Nanobody side chains at the surface of an SH3b domain

The site on this SH3b domain-containing protein from Paracoccaceae poses a problem of mixed chemistry. Its strands carry nonpolar isoleucines and leucines, while the adjoining loops mix prolines with aspartate and lysine. A binder must cover the greasy surface without stranding charged groups away from water or a partner. All structures and binding outcomes here are computed predictions, with no affinity measurements behind them.

Target: MRPHFAALLALMIATGCSAGSGAVVKGAGPDDLLKLREGPGLDRKIIIGLPDGTRLTRQNCVTTNGKVWCKVFLTDKPGVSGYVSADYLAHR

Starting nanobody (VHH, 115 residues): QVQLVESGGALVQPGGSLRLSCAASGFDIGRYYLRWYRQAPGKEREWVAGMLGLINKTSYEDSVKGRFTISRDDARNTVYLQMNSLKPEDTAVYYCNVFVGGIYWGQGTQVTVSS

Predicted starting complex, target first:
């Protein structure tokens, strides 16, 4: 395993003490939605589409087929969770 | 089968009010993001308002904030756009749309604001 993967995992563990997990959907635009999926990947089933400004709590992220996917839940409805492309997440 | 049917468009005087309806079938409006768009003659279709029913999140385009209100009736599976203080600039065909595995549009309803 390369040191950068271990450093990334260790960094996430180290920064987990601050619990900085707040995120918001950004960059989808008014005509598009960030897809919340059952797993990481464009081939995974879409649960729901989320508009810009939706508040999410971000958990761990993984890389699948060259894209970063983060597990999230809706901050205002935590029972709704899934994976989203990290490209459309901003810090809150 | 997902379907959206807009209604309630009419000719109204400036300063007047109008309520549009978007009757939905084939999905629960309480779970999905539904949007209102409008298209004036010779212009591009533009987003007006949206509601993510799952968390009751509403959003409005700046020019309609404070004048337009999106709401819903879950029992009738219908979303409304209450339009107050109407201006000639609000003249357009109004459409609703939803994402449920794909994007679906209604047929539109004409709103005309004229003296």
């Amino acid at each position: 395993m390369r040191p950068h993967f271990a450093a990334l995992l260790a960094l996430m563990i180290a920064t987990g003490c601050s619990a900085g997990s707040g995120a918001v959907v950004k960059g989808a635009g008014p005509d598009d939605l960030l897809k919340l999926r059952e797993g990481p990947g464009l081939d995974r089933k879409i649960i729901i589409g989320l508009p810009d400004g939706t508040r999410l709590t971000r958990q761990n992220c993984v890389t699948t087929n060259g894209k970063v996917w983060c597990k999230v839940f809706l901050t205002d409805k935590p029972g709704v969770s899934g994976y989203v492309s990290a490209d459309y997440l901003a810090h809150r | 089968q997902v379907q959206l049917v807009e209604s309630g468009g009419a000719l109204v005087q400036p300063g007047g009010s109008l309520r549009l309806s978007c009757a939905a079938s084939g999905f629960d409006i309480g779970r999905y993001y539904l949007r209102w768009y409008r298209q004036a003659p010779g212009k591009e279709r533009e987003w007006v308002a949206g509601m993510l029913g799952l968390i009751n999140k509403t959003s409005y385009e700046d020019s309609v904030k404070g004048r337009f209100t999106i709401s819903r009736d879950d029992a009738r599976n219908t979303v409304y756009l209450q339009m107050n203080s109407l201006k000639p600039e609000d003249t357009a065909v109004y459409y609703c749309n939803v994402f449920v595995g794909g994007i679906y549009w209604g047929q539109g309803t004409q709103v005309t604001v004229s003296s």

Numbering is sequential along each chain, not by an antibody scheme. Swaps are always in the binder, and each step is compared with the baseline, the best design so far.

Step 1. The swap p.Ile55Thr alters a CDR2 residue that rests against target Asp76. Predicted affinity is lower, and the baseline stays. The variant has no reliable pose, so its contacts are unknown. Threonine keeps the branched shape but is smaller and carries a hydroxyl, which may suit this edge poorly.

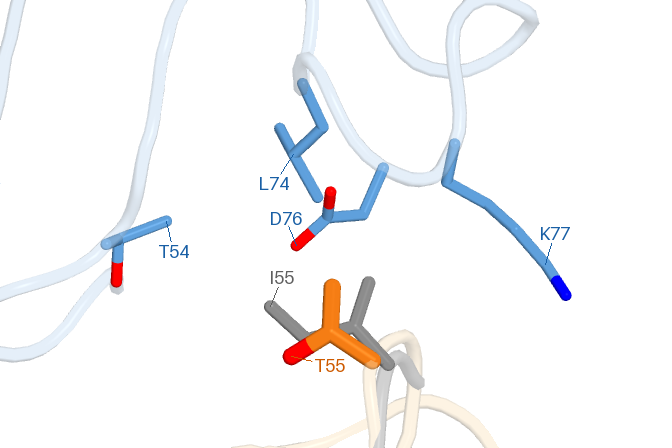
The p.Ile55Thr swap near target Thr54, Leu74, Asp76 and Lys77, with the old side chain gray, the new one orange and target residues blue. Here and below, any dashes link polar atoms that lie close in one sampled model; the text goes by what most predictions agree on, which may be fewer bonds.

Step 2. In CDR2, p.Leu54Phe replaces a leucine lying against target Lys77 and Val80. The variant comes out behind in the prediction and is dropped. No dependable binding arrangement emerges. Both side chains are nonpolar, so the size and flatness of the ring are the likely trouble.

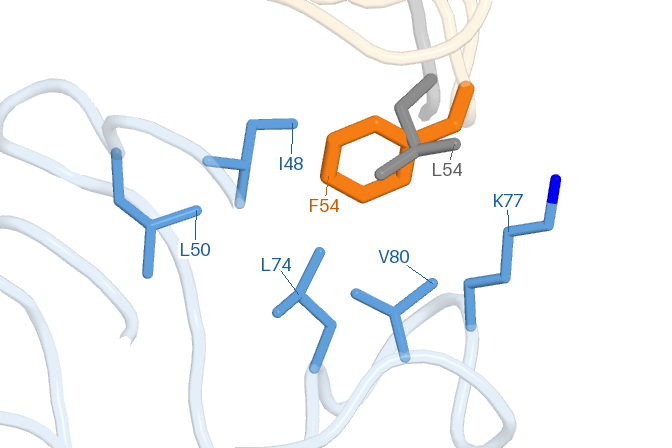
The p.Leu54Phe swap beside target Ile48, Leu50, Leu74, Lys77 and Val80.

Step 3. This step pairs p.Arg35Lys with p.Leu54Asp. Arg35 in CDR1 hydrogen-bonds to the backbone of target Pro30, and Leu54 meets target Lys77 and Val80. The pair is predicted to weaken binding and is not kept. Its placement is uncertain. Lysine may miss the backbone bond, or aspartate may be costly beside a valine; the effects cannot be separated.

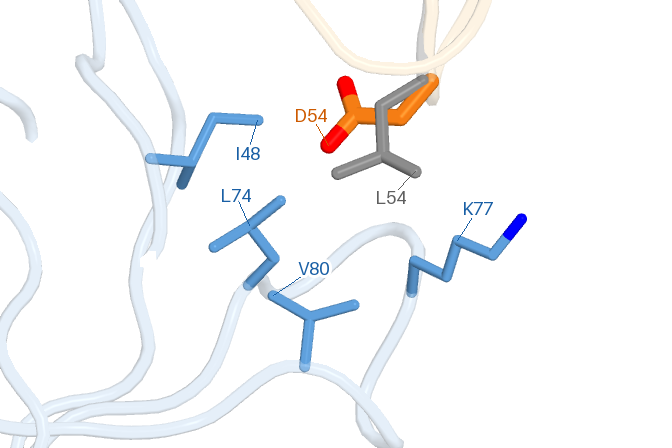
The p.Leu54Asp swap, laid onto the earlier design's pose, with target Ile48, Leu74, Lys77 and Val80.

Step 4. Two CDR2 swaps come together, p.Leu52Val and p.Ile55Leu, at residues touching target Pro51 and Asp76 respectively. The result is a predicted loss, leaving the baseline unchanged. The complex does not settle into a credible pose. Valine may fall short of the proline, or leucine may fit less well by branching farther from the backbone.

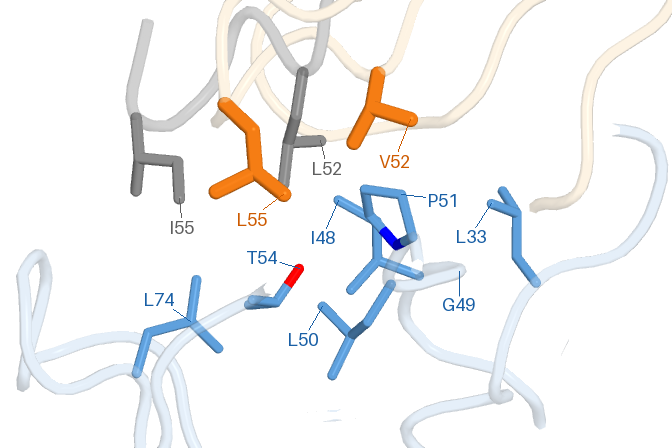
The p.Leu52Val and p.Ile55Leu swaps with target Leu33, Ile48, Gly49, Leu50, Pro51, Thr54 and Leu74.

Step 5. The swap p.Gly101Asp adds a charged side chain at a CDR3 position with no persistent target contact. Predicted affinity is higher, and this design becomes the baseline. Asp101 makes no lasting contact either, so the contacts do not explain the gain. Replacing a flexible glycine might restrain the loop.

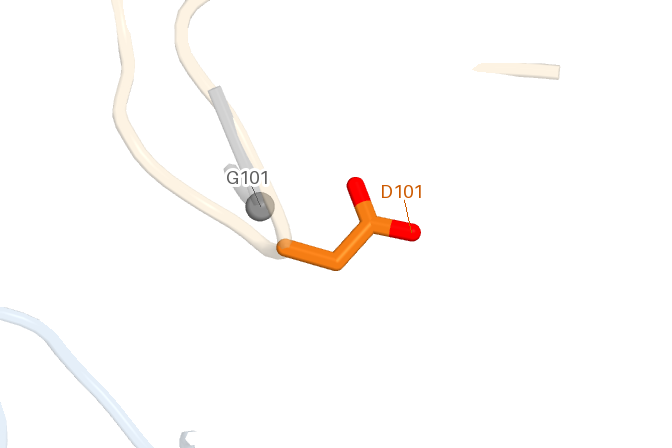
The p.Gly101Asp swap, with no target residue close enough to be drawn.

Step 6. In CDR3, p.Phe99Leu removes a ring that sits against target Leu33, Lys35 and Ile46. Predicted affinity is about level, so Phe99 stays. Leucine retains Leu33 and Lys35 but loses Ile46, while binder Lys57 picks up target Pro51. A smaller nonpolar side chain appears to do much of the same work.

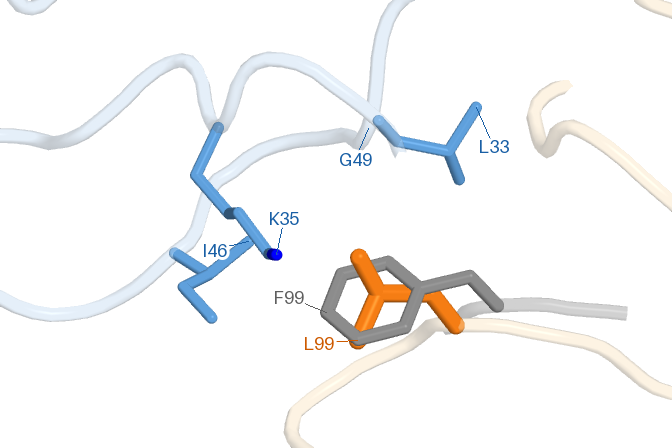
The p.Phe99Leu swap with target Leu33, Lys35, Ile46 and Gly49.

Step 7. The swap p.Tyr32Phe takes the hydroxyl from a CDR1 ring lying on target Ile48. The two designs rank about equally in the prediction, and tyrosine is retained. Phe32 only grazes target Ile47 and Ile48. The hydroxyl seems to contribute little.

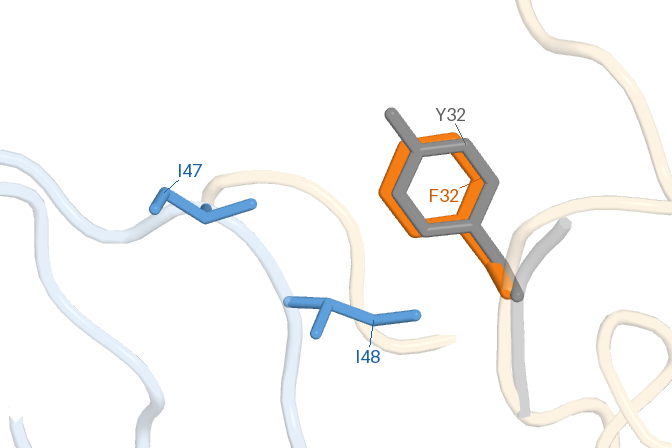
The p.Tyr32Phe swap beside target Ile47 and Ile48.

Step 8. Here p.Arg31Val accompanies p.Leu52Tyr. Arg31 in CDR1 just brushes target Ile48, and Leu52 rests on target Pro51. The variant ranks far lower in the prediction and is discarded. It yields no trustworthy pose. A bulky tyrosine could disturb the fit at the proline, but this step cannot apportion the loss.

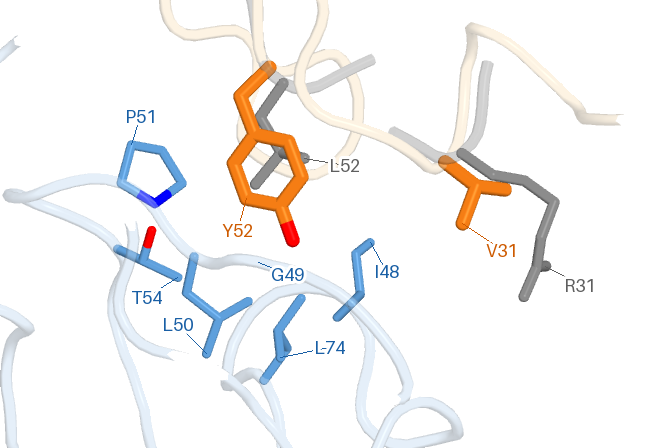
The p.Leu52Tyr and p.Arg31Val swaps with target Ile48, Gly49, Leu50, Pro51, Thr54 and Leu74.

Step 9. The swaps p.Ile55Val and p.Lys57Leu change CDR2 residues that touch target Asp76 and Gly53 respectively. Together they give a predicted gain and enter the baseline. Val55 keeps Asp76 and adds target Leu74, while Leu57 lies against target Thr54. Valine preserves isoleucine's branching without threonine's hydroxyl, and leucine removes a charge from a packing position. Either could be responsible.

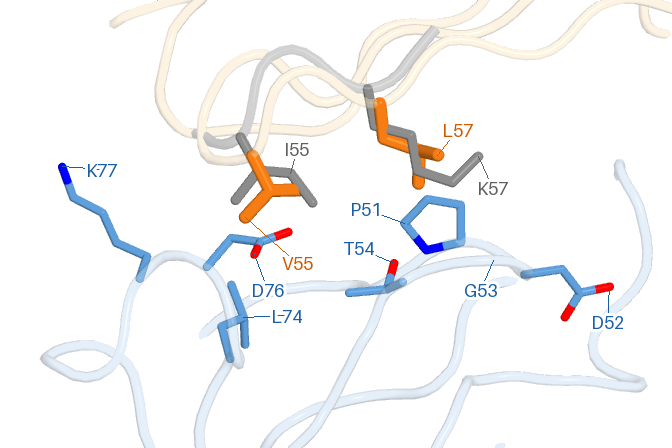
The p.Ile55Val and p.Lys57Leu swaps with target Pro51, Asp52, Gly53, Thr54, Leu74, Asp76 and Lys77.

Step 10. In CDR1, p.Arg31Ile replaces an arginine that now skims target Ile48 and Val80. The swap is predicted to strengthen binding and is carried forward. Ile31 touches Ile48 only lightly, and binder Leu57 gains target Gly53. So faint a contact explains little, though removing a charge beside nonpolar residues may help. The result also shifts suspicion in step 8 toward Tyr52.

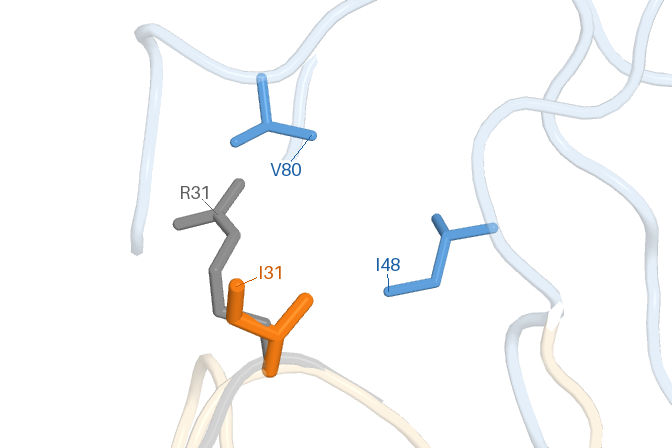
The p.Arg31Ile swap near target Ile48 and Val80.

Step 11. The swap p.Tyr32Leu puts an aliphatic side chain in place of the CDR1 ring on target Ile48. Predicted affinity is lower, so Tyr32 remains. Leucine still meets Ile48, and the contacts alone do not account for the loss. Since phenylalanine is tolerated, a ring may cover this surface or support the loop better.

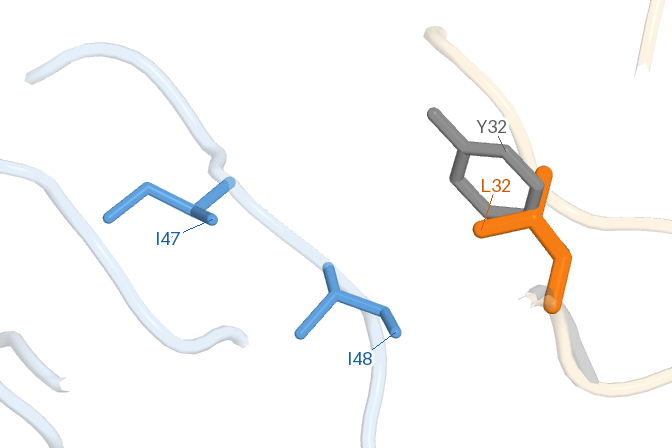
The p.Tyr32Leu swap beside target Ile47 and Ile48.

Step 12. This step combines p.Leu52Tyr, at the contact with target Pro51, and p.Phe99Leu, at the contact with target Leu33, Lys35 and Ile46. A large predicted loss follows, and neither is kept. Tyr52 spreads across target Ile48, Leu50, Pro51 and Leu74, and Leu99 gives up Ile46. Binder Arg35 gains target Leu33, while binder Leu54 loses target Val80. Leu99 alone is neutral on an earlier baseline, so tyrosine is the likelier cause, perhaps wedging its neighbors out of place despite its added contacts.

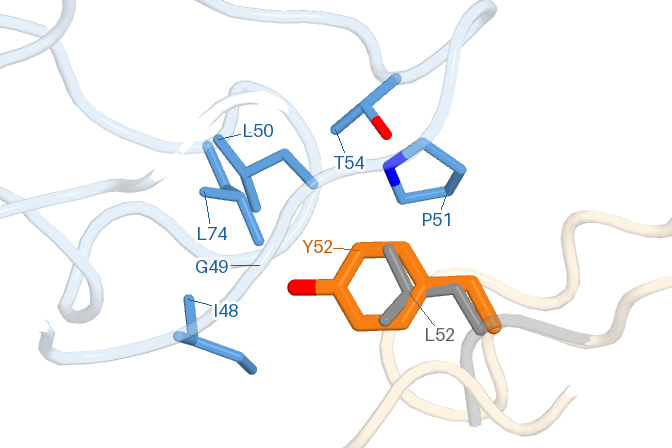
The p.Leu52Tyr swap with target Ile48, Gly49, Leu50, Pro51, Thr54 and Leu74.

Step 13. The swap p.Tyr32Phe is joined by p.Leu54Tyr. Tyr32 lies on target Ile48, and Leu54 now nestles against target Leu74, Lys77 and Val80. The design comes out far behind in the prediction and is set aside. Its pose is unresolved. Phe32 alone is neutral in step 7, and Phe54 loses ground in step 2, which points to a poor fit for rings at position 54.

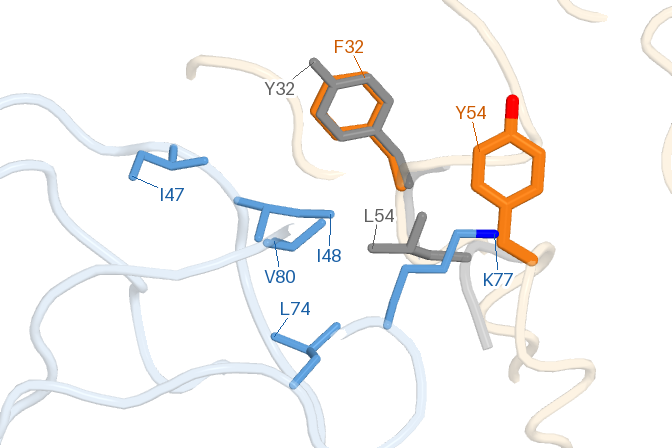
The p.Leu54Tyr and p.Tyr32Phe swaps, laid onto the earlier design's pose, with target Ile47, Ile48, Leu74, Lys77 and Val80.

Step 14. Here p.Arg35Ser comes with p.Leu54Asp. Arg35 bonds to the backbone of target Pro30, and Leu54 contacts target Leu74, Lys77 and Val80. Predicted affinity is much lower, and the baseline holds. No firm pose is found. Serine is probably too short for the backbone bond, and aspartate brings charge to a largely nonpolar patch. As in step 3, either may be at fault.

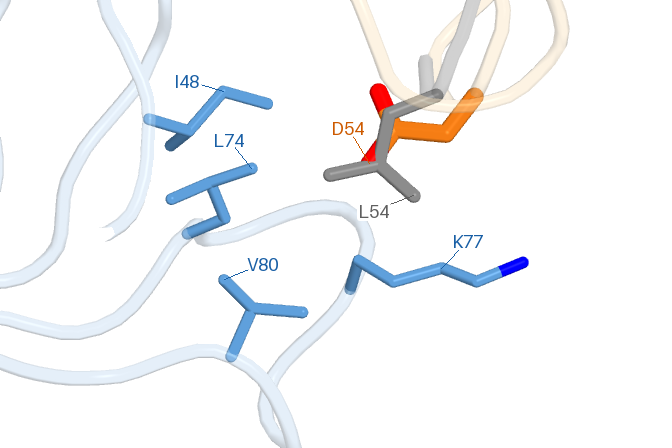
The p.Leu54Asp swap, laid onto the earlier design's pose, with target Ile48, Leu74, Lys77 and Val80.

Step 15. The swaps p.Tyr33Gln and p.Phe99Trp alter two aromatic residues that share target Leu33. Tyr33 in CDR1 also covers target Pro51, and Phe99 reaches target Lys35 and Ile46. The pair is predicted to weaken binding sharply and is dropped. The variant cannot be placed with confidence. Glutamine gives up a broad packing face and tryptophan may overfill its space, but neither is isolated.

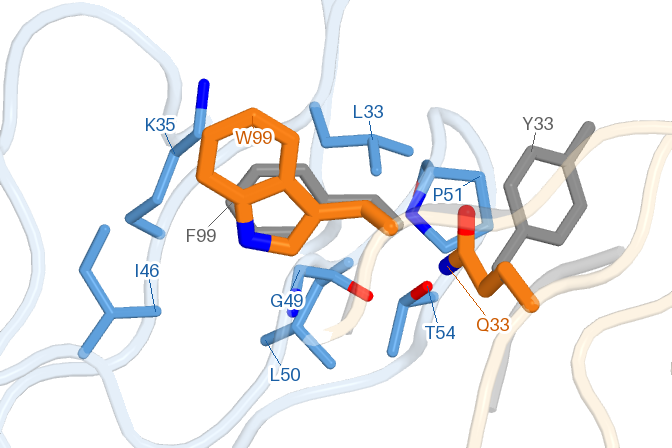
The p.Tyr33Gln and p.Phe99Trp swaps, laid onto the earlier design's pose, with target Leu33, Lys35, Ile46, Gly49, Leu50, Pro51 and Thr54.

Step 16. This step pairs p.Leu54Ile with p.Val100Ile. Leu54 touches target Leu74, Lys77 and Val80, whereas Val100 in CDR3 has no consistent contact. The variant comes out ahead in the prediction and becomes the baseline. Ile54 keeps only Lys77, Ile100 grazes target Ile46, and binder Phe99 gains target Gly49. CDR3 may sit more closely while position 54 stays aliphatic, though the credit belongs to the pair.

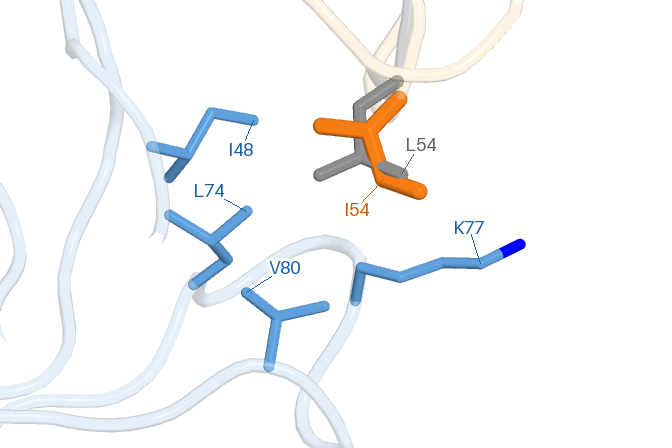
The p.Leu54Ile swap with target Ile48, Leu74, Lys77 and Val80.

Step 17. In CDR2, p.Asn56Asp adds a charge at a position with no stable target contact. Predicted affinity is essentially unchanged, and Asn56 stays. Aspartate likewise finds no partner, consistent with a side chain facing solvent.

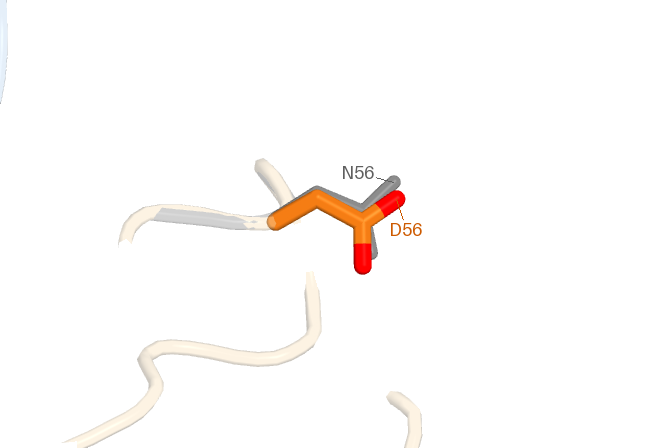
The p.Asn56Asp swap, with no target residue close enough to be drawn.

The best design is the baseline from step 16, carrying p.Arg31Ile, p.Leu54Ile, p.Ile55Val, p.Lys57Leu, p.Val100Ile and p.Gly101Asp. Its predicted affinity is far higher than that of the starting nanobody, and its interface is modelled with confidence.

Final sequence: QVQLVESGGALVQPGGSLRLSCAASGFDIGIYYLRWYRQAPGKEREWVAGMLGIVNLTSYEDSVKGRFTISRDDARNTVYLQMNSLKPEDTAVYYCNVFIDGIYWGQGTQVTVSS

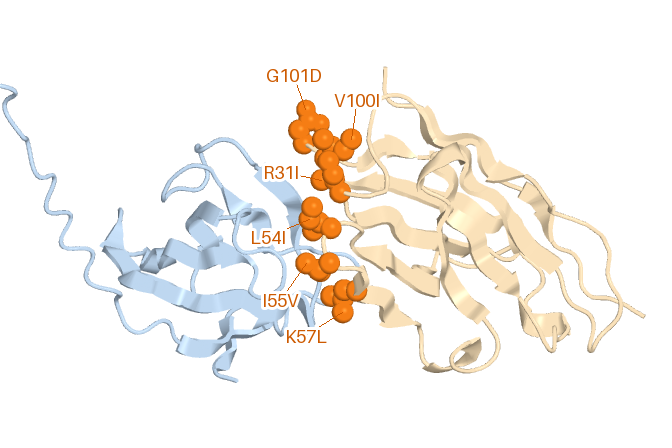
The whole final complex, with the target pale blue, the binder pale orange and side chains that differ from the start as orange spheres.

The predictions favor a mostly nonpolar binding face with hydrogen bonds to one target loop. Binder Arg35 bonds to the backbone of target Pro30, framework Tyr37 bonds to target Asp31, and framework Trp47 rests on target Pro30. Binder Tyr33 covers target Leu33 and Pro51. These are sensible to retain, although Tyr37 and Trp47 are never varied, and Arg35 and Tyr33 change only alongside other swaps.

Over target Ile48, the predictions prefer a ring at binder position 32 and isoleucine over arginine at 31. Position 99 accepts phenylalanine or leucine against target Leu33 and Lys35. In CDR2 they favor compact aliphatic side chains: Leu52 on target Pro51, leucine or isoleucine at 54 on target Lys77, and the pair Val55 and Leu57 on target Asp76, Gly53 and Thr54. Asp101 is favored without a direct contact, and Ile100 only as part of a pair.

The predictions argue against rings at binder positions 52 and 54, threonine at 55 and leucine at 32. Aspartate at 54 and tryptophan at 99 also warrant caution, as they appear only in pairs with predicted losses. On this surface, a side chain of fitting size and shape appears to matter more than one that touches more residues.